# Redesigning a three-helix minibinder against an ArnR1-like winged helix-turn-helix domain

The target is the ArnR1-like winged helix-turn-helix domain-containing protein from a Thorarchaeota archaeon.

Target sequence: MSEKEKLYKAIERAGLGDGLIGRSHGLILEALTTGDFCKSEIFDKVKGKNYLTAPQQVIRATDQLVEIGAVKAVGKRKTEYAEIGEEEEVYSITDRGRILLEDLRAKFSTFER

Starting binder: SEEEEEDEELLRLAEKAIRDLERRYGKVEREFKRLAYKFLRRLQRRRGNLSPETVEKAVYRLYFLFEERKFKEKEEENQ

Every structure and every change in binding described here comes from computation; none has been measured in the laboratory.

## Round 1: F64L and L65Y

Both replacements sit side by side on the binder's helix 3: F64L trims an aromatic side chain to an aliphatic one, and L65Y does the reverse. Together they are expected to hurt badly, with predicted affinity far lower than that of the starting design, which remains the reference. In that design, Phe64 lies against target residues Lys39, Ser40, Phe43, Pro55, Val58 and Ile59, while Leu65 meets the target's Tyr81, Ile84 and Glu88. The model finds no reliable placement for the altered binder, so its new contacts can't be read. Leucine may fill the space around Phe64 less well, though the pair can't be separated.

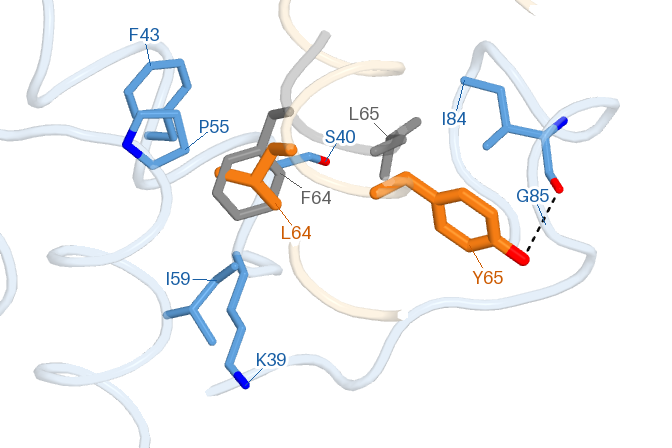
F64L and L65Y on the binder, old side chains in gray and new ones in orange, with target residues including Lys39, Phe43, Pro55, Ile59 and Ile84 in blue. In every panel, a dashed line is a polar contact in that particular model; the text follows the consensus of the predictions, so the two can differ.

## Round 2: F39H and F71Y

F39H falls on helix 2 and F71Y towards the end of helix 3; each makes an aromatic side chain more polar. Predicted affinity is higher, and this design becomes the reference. His39 still lies against the target's Tyr81 and Glu83, and now also hydrogen-bonds to Glu83. Tyr71 keeps its contact with target Ile59 but gives up the one with Gln56. Elsewhere, binder Glu68 gains a salt bridge with target Lys39, and binder Arg24 settles against Tyr51, though close to the like-charged Lys47. A polar ring beside an acidic residue plausibly contributes, but the gain belongs to the pair.

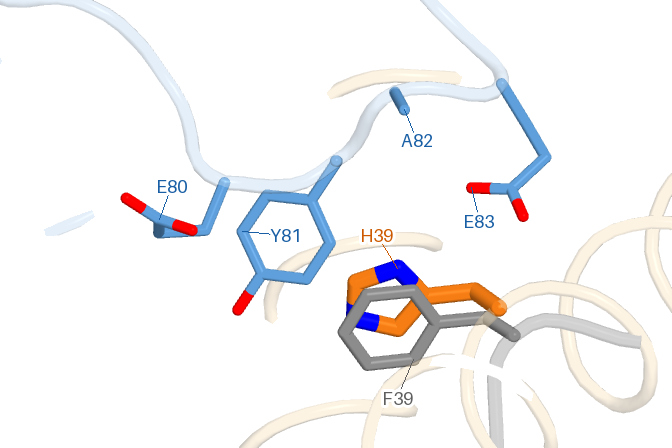
F39H on the binder, with target residues Glu80, Tyr81, Ala82 and Glu83.

## Round 3: Y25I and E68S

Here Tyr25 on helix 1 becomes isoleucine, and Glu68 on helix 3 becomes serine. The combination is expected to hurt severely, so the reference stands. Tyr25 had rested on the target's Phe43 and Ala54 and hydrogen-bonded to the backbone of Thr53; Ile25 touches only Thr53. Glu68 had bridged to target Lys39 and lain against Ile59, with Glu88 unfavorably near; Ser68 makes only faint contact with Pro55 and Ile59. Isoleucine has neither the aromatic ring nor the hydroxyl of tyrosine, which may explain part of the loss. The hydrogen bond from His39 to Glu83 disappears too, so the damage is not purely local.

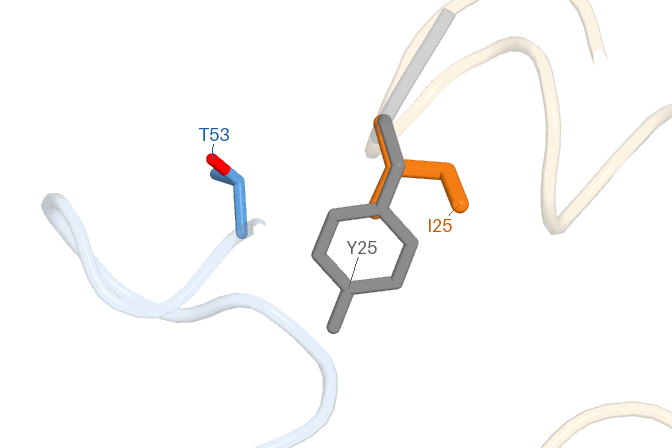
Y25I, with the old binder laid onto the new pose, beside target residue Thr53.

## Round 4: K38E and F64R

K38E reverses a charge on helix 2, and F64R puts a positive charge on helix 3. Predicted affinity is far lower than the reference's, and the design is set aside. Lys38 had been resting on target Glu83, and Phe64 on the largely apolar group formed by Phe43, Pro55, Val58 and Ile59, with Lys39 and Ser40 at its edge. Once again the model can't place the binder with confidence. Arginine's charge is probably a poor match for those apolar neighbors, while a glutamate at 38 would bring like charge towards Glu83; either could be at fault.

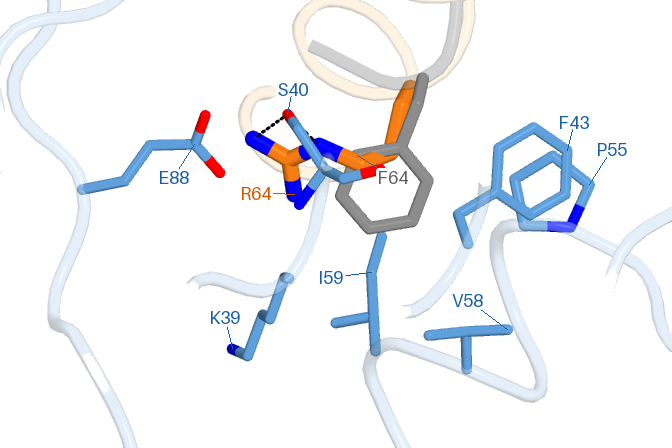
F64R on the binder, with target residues including Lys39, Phe43, Pro55, Val58, Ile59 and Glu88.

## Round 5: Y60F and R69M

Both replacements are on helix 3: Y60F removes a hydroxyl, and R69M swaps a charged side chain for a flexible apolar one. Predicted affinity is essentially unchanged, and the reference is kept. Phe60 rests on target Phe43 and Lys47 just as Tyr60 did, which suggests that the hydroxyl matters little here. Met69 makes a firmer contact with target Ile84 than Arg69 had, without a visible benefit. Binder Arg24 also picks up a hydrogen bond to the backbone of Lys47.

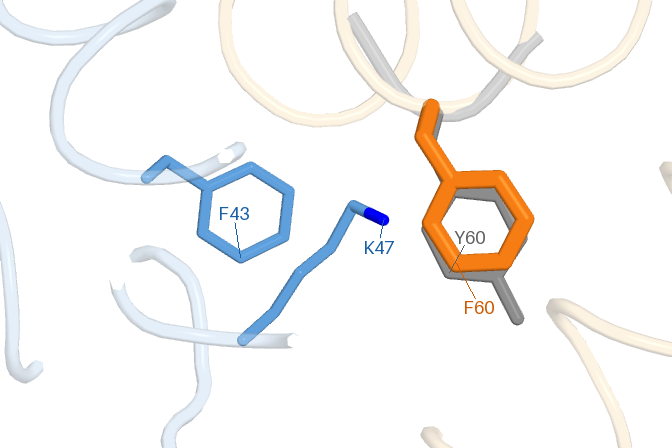
Y60F on the binder, with target residues Phe43 and Lys47.

## Round 6: F64V and R69Y

Phe64 is now replaced by valine, and Arg69, further along helix 3, by tyrosine. This is expected to hurt a great deal, and the reference does not change. Val64 still reaches the target's Lys39, Ser40, Phe43 and Ile59 but loses Pro55 and Val58, as might be expected of a much smaller side chain. Tyr69 gains contact with target Ile84, much as Met69 did. Valine is therefore the likelier culprit, although R69Y is not tested alone.

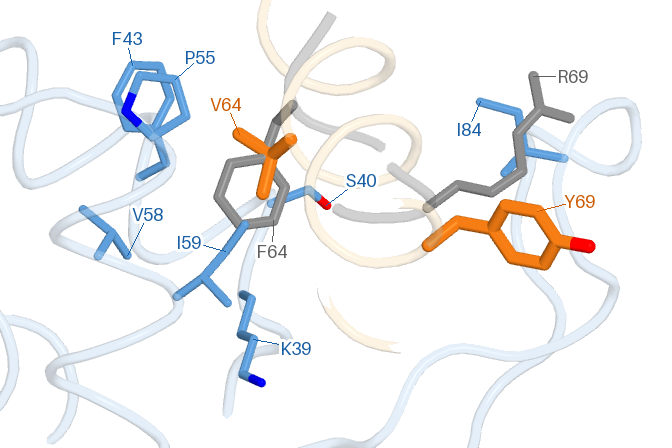
F64V and R69Y on the binder, with target residues including Phe43, Pro55, Val58, Ile59 and Ile84.

## Round 7: D20E and E68Q

D20E lengthens an acidic side chain on helix 1, and E68Q neutralizes one on helix 3. The prediction shows no real difference in affinity, and the reference carries on. Residue 20 has no steady contact with the target in either form. Gln68 stays against target Ile59 but can no longer form the salt bridge with Lys39; it also no longer sets a negative charge near Glu88. Those two effects may roughly cancel.

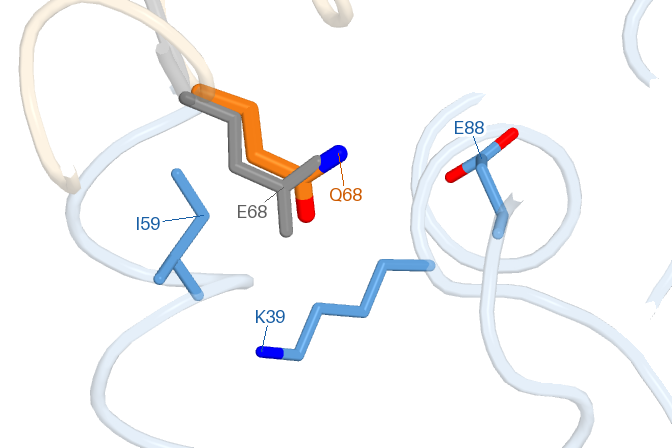
E68Q on the binder, with target residues Lys39, Ile59 and Glu88.

## Round 8: Y60R and E68M

Two helix 3 positions change again, Tyr60 to arginine and Glu68 to methionine. Predicted affinity is lower, and the reference survives. Arg60 keeps contact with target Phe43 and Lys47 and adds a salt bridge with Asp44, but its charge sits close to that of Lys47, a plausible cost. Met68 rests on target Ile59 and Glu88, without the former bridge to Lys39. Gln68 lacked that bridge as well and came with no penalty, so its loss alone is a weak explanation.

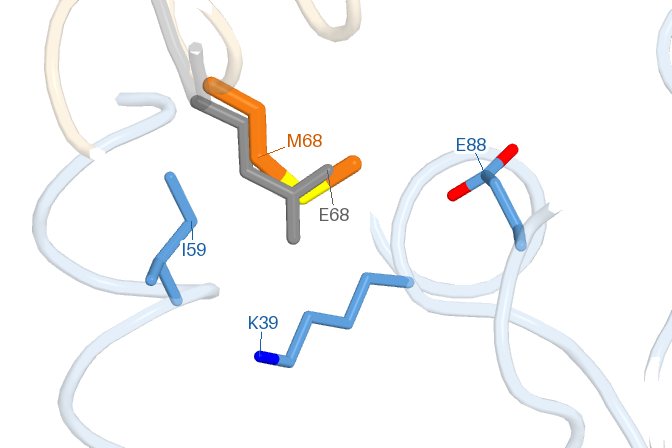
E68M on the binder, with target residues Lys39, Ile59 and Glu88.

## Round 9: L35M and Y60F

L35M exchanges one apolar side chain for another on helix 2, while Y60F returns on helix 3. Predicted affinity is about the same as before, and the reference holds. Met35 touches the target's Glu83, as Leu35 did, and also Ile84. Phe60 keeps Lys47 but not Phe43. Neither position seems to depend on the exact side chain, provided it stays largely apolar.

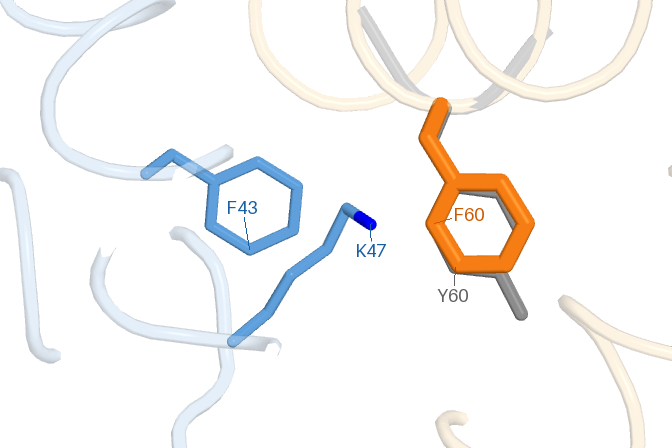
Y60F on the binder, with target residues Phe43 and Lys47.

## Round 10: K72Y and N78A

K72Y places an aromatic residue near the end of helix 3, and N78A shortens a side chain close to the binder's C-terminus. Together they are expected to help greatly, and the result is the new reference. Lys72 had no steady contact; Tyr72 hydrogen-bonds to the target's Lys39 and Asp63 and lies against Ile59. Residue 78 touches nothing steadily before or after, so Tyr72, both aromatic and polar, is the more likely source of the gain. It outweighs some losses: Glu68 drops its bridge to Lys39, and Tyr25 its hydrogen bond to the backbone of Thr53.

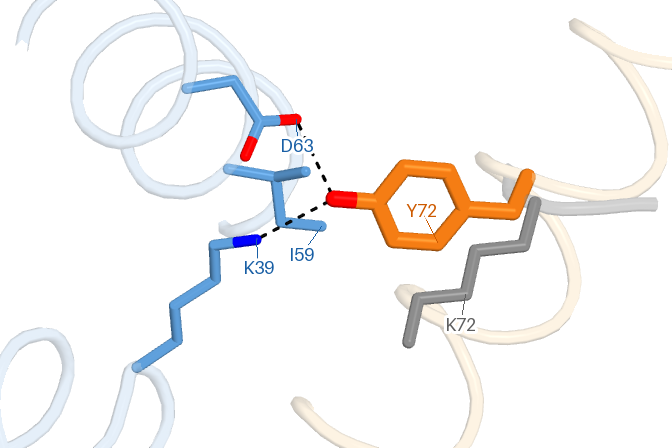
K72Y on the binder, with target residues Lys39, Ile59 and Asp63.

## Round 11: Y71L and Y72H

Neighboring tyrosines on helix 3 are replaced, Tyr71 by leucine and Tyr72 by histidine. Predicted affinity is lower, so the reference remains in place. Leu71 keeps target Ile59 but loses Gln56. His72 has no steady contact, giving up Ile59 and the hydrogen bonds to Lys39 and Asp63. Histidine is smaller than tyrosine and may not replace its contacts, though Y71L could share the blame.

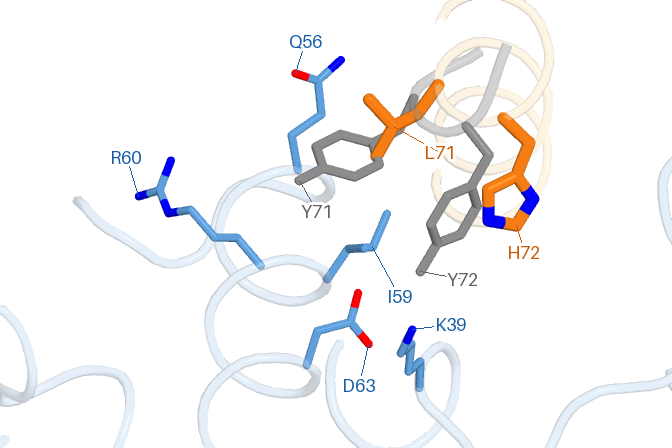
Y71L and Y72H on the binder, with target residues Lys39, Gln56, Ile59, Arg60 and Asp63.

## Round 12: F64A and Y71H

F64A cuts a large side chain down to a methyl group, and Y71H trades one polar aromatic for another. The pair is expected to hurt severely, and the reference is retained. Ala64 still touches the target's Ser40, Phe43 and Pro55 but loses Lys39, Val58 and Ile59, consistent with its small size. His71 keeps Ile59 and loses Gln56. A new salt bridge between binder Lys57 and target Asp44 does not make up for this.

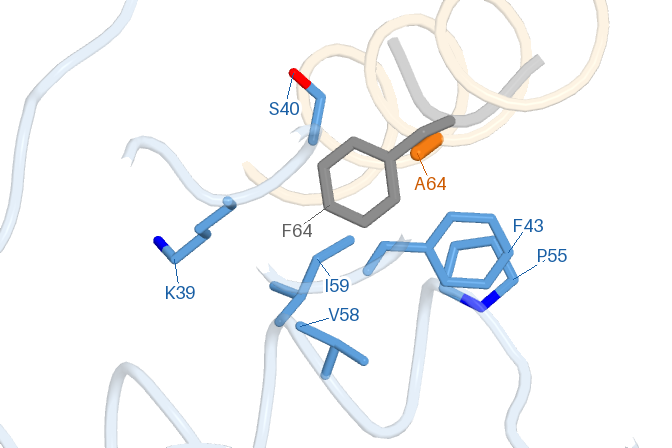
F64A on the binder, with target residues Lys39, Ser40, Phe43, Pro55, Val58 and Ile59.

## Round 13: L35M and Y72H

L35M is tried again on helix 2, this time with Y72H on helix 3. Predicted affinity is far lower, leaving the reference as it was. Met35 meets target Glu83 and Ile84 exactly as Leu35 does, and the same replacement was neutral alongside Y60F. Suspicion therefore falls on His72, which only grazes Lys39 and Asp63 and loses Ile59. Why the drop is larger than in round 11 is not evident from the contacts.

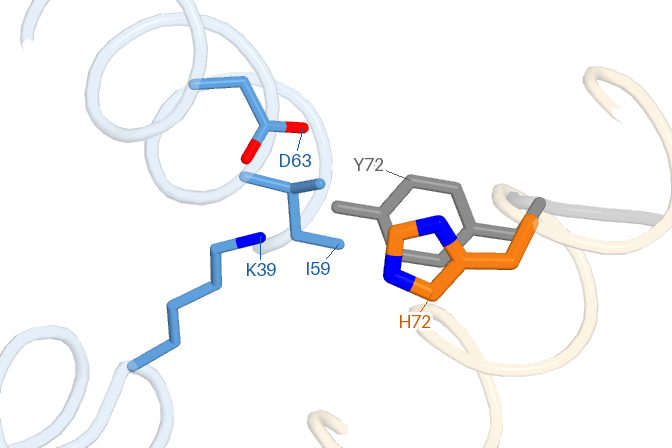
Y72H on the binder, with target residues Lys39, Ile59 and Asp63.

## Round 14: L35R and K38H

Both replacements are on helix 2, with Leu35 becoming arginine and Lys38 histidine. Predicted affinity barely moves, and the reference stays. Arg35 makes only light contact with target Glu83 and leaves Ile84, while His38 has no steady contact at all. The contacts alone would suggest some cost; this edge of the interface appears tolerant.

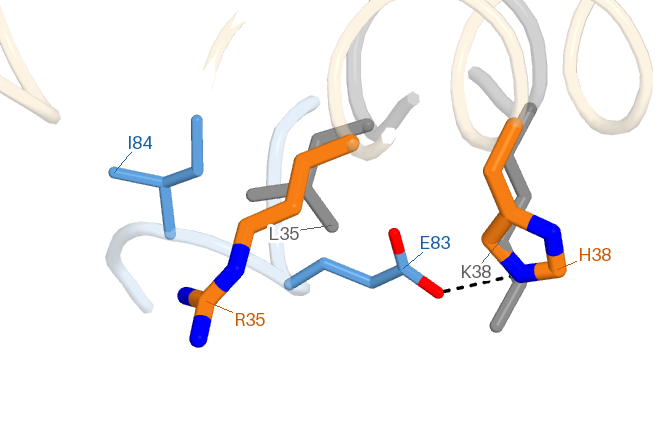
L35R and K38H on the binder, with target residues Glu83 and Ile84.

## Round 15: Y71I and Y72S

The tyrosine pair on helix 3 changes once more, to isoleucine at 71 and serine at 72. This is expected to hurt, and the reference is not replaced. Ile71 keeps target Gln56 but loses Ile59; Ser72 loses every steady contact, as a small side chain without a ring plausibly would. Binder Arg61 forms new salt bridges with target Glu41 and Glu88, yet they don't rescue the prediction.

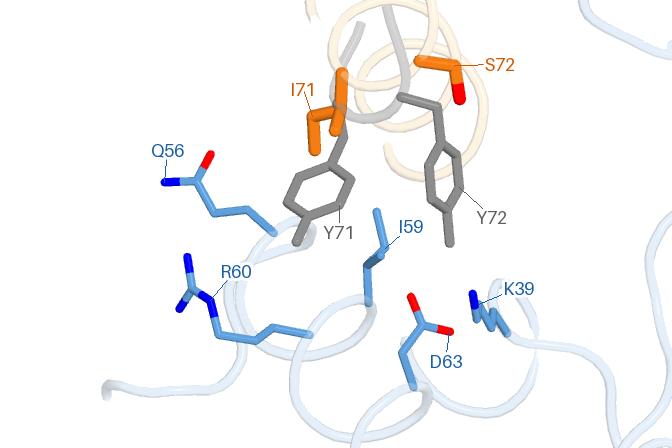
Y71I and Y72S on the binder, with target residues Lys39, Gln56, Ile59, Arg60 and Asp63.

## Round 16: R61T and L62M

R61T removes a positive charge from helix 3, and L62M puts a more flexible apolar side chain next to it. Predicted affinity is higher, and this design becomes the reference. Locally little changes: Thr61 still rests on target Tyr81, and Met62 on Tyr81 and Ile84. Elsewhere, Tyr25 regains its hydrogen bond to the backbone of Thr53, and His39 forms one to the backbone of Glu83. The contacts don't show how the replacements would bring this about.

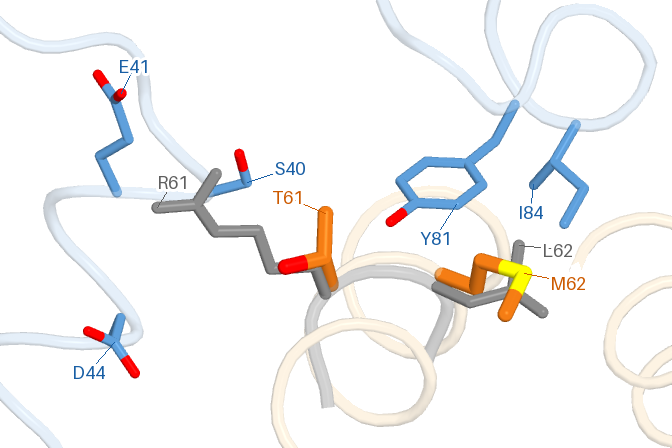
R61T and L62M on the binder, with target residues including Ser40, Glu41, Asp44, Tyr81 and Ile84.

## Round 17: R24V and L35W

R24V shortens and neutralizes a side chain on helix 1, and L35W enlarges one on helix 2. Predicted affinity is lower, and the reference is unchanged. Val24 loses the contact that Arg24 made with target Tyr51, perhaps because it is too short, and relief from nearby Lys47 evidently doesn't compensate. Trp35 still rests on target Ile84, but binder Lys38 loses its salt bridge with Glu83. The two effects can't be told apart.

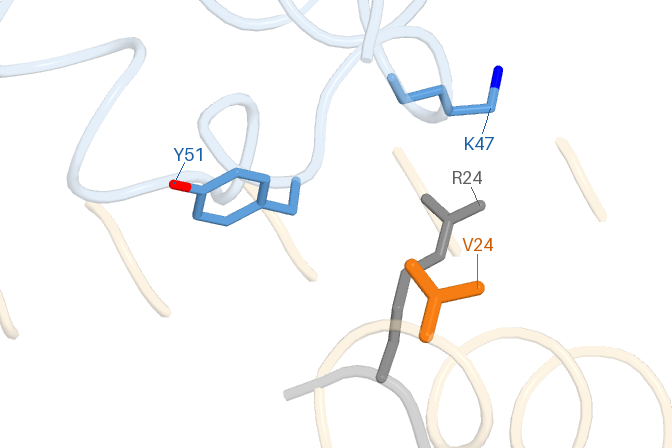
R24V on the binder, with target residues Lys47 and Tyr51.

## Round 18: T61F and R69Y

T61F brings a large aromatic onto helix 3, and R69Y returns further along it. The pair is expected to hurt, so the reference from round 16 is kept. Phe61 gains target Ser40 while holding Tyr81, so its own contacts don't explain the drop. Tyr69 loses the hydrogen bond that Arg69 made to the backbone of Glu83, a possible cause. Lys38 also releases Glu83.

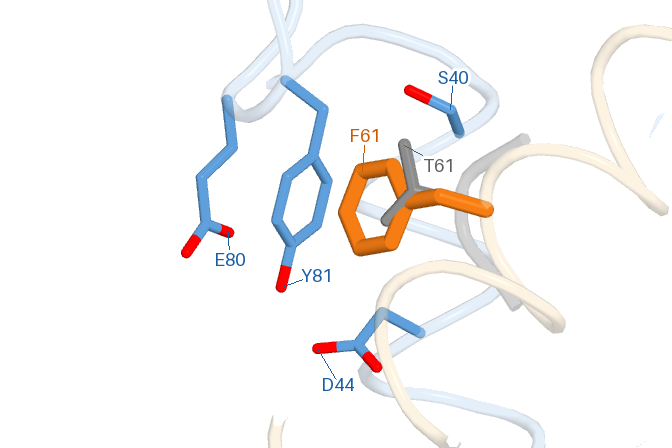
T61F on the binder, with target residues Ser40, Asp44, Glu80 and Tyr81.

## The final design

The best design is the one from round 16, carrying F39H, F71Y, K72Y, N78A, R61T and L62M. Its predicted affinity is far higher than the starting binder's, and its modelled interface is confident.

Final binder: SEEEEEDEELLRLAEKAIRDLERRYGKVEREFKRLAYKHLRRLQRRRGNLSPETVEKAVYTMYFLFEERKYYEKEEEAQ

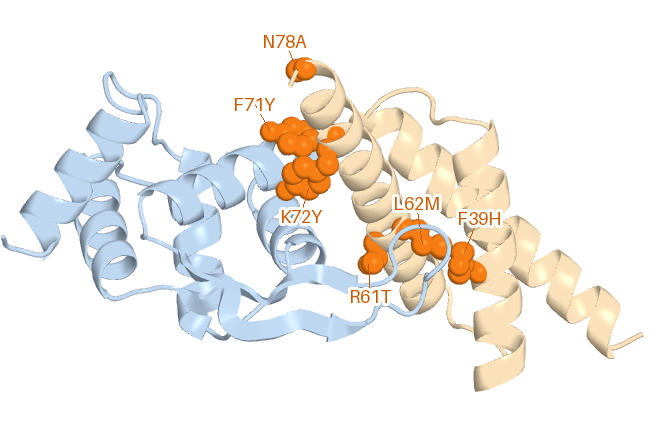
The whole final complex, with the target in pale blue, the binder in pale orange, and the side chains that differ from the start as orange spheres.

## What this target wants from a binder

The predictions favor a binder whose helix 3 carries most of the interface. Position 64 is the clearest case: it wants a phenylalanine against target Phe43, Pro55, Val58 and Ile59. Leucine, valine, alanine and arginine all came with much lower predicted affinity, though always beside a second replacement.

Position 72 wants a tyrosine, which can rest on target Ile59 and hydrogen-bond to Lys39 and Asp63. Histidine and serine lost those contacts, and every design carrying them fared worse. Tyrosine at 71 also looks useful near Gln56 and Ile59, but its replacements always came with another suspect change.

Position 60 accepts tyrosine or phenylalanine against Phe43 and Lys47; adding positive charge there is best avoided. On helix 1, Tyr25 is worth keeping for its contacts around Phe43 and Thr53, and Arg24 probably for its reach to Tyr51, although neither was tested alone.

Around the target's Glu83, polar or basic side chains such as His39, Lys38 and Arg69 suit the acidic surface. No single one is proven essential: histidine at 38 and methionine at 69 were tolerated in their pairs. Position 35 is similarly forgiving, as is 68, where glutamine served as well as glutamate, while serine and methionine appeared only in weaker pairs.

The main things to avoid are shrinking or charging position 64, giving up the tyrosine at 72, and counting on a new salt bridge to repay lost apolar contact.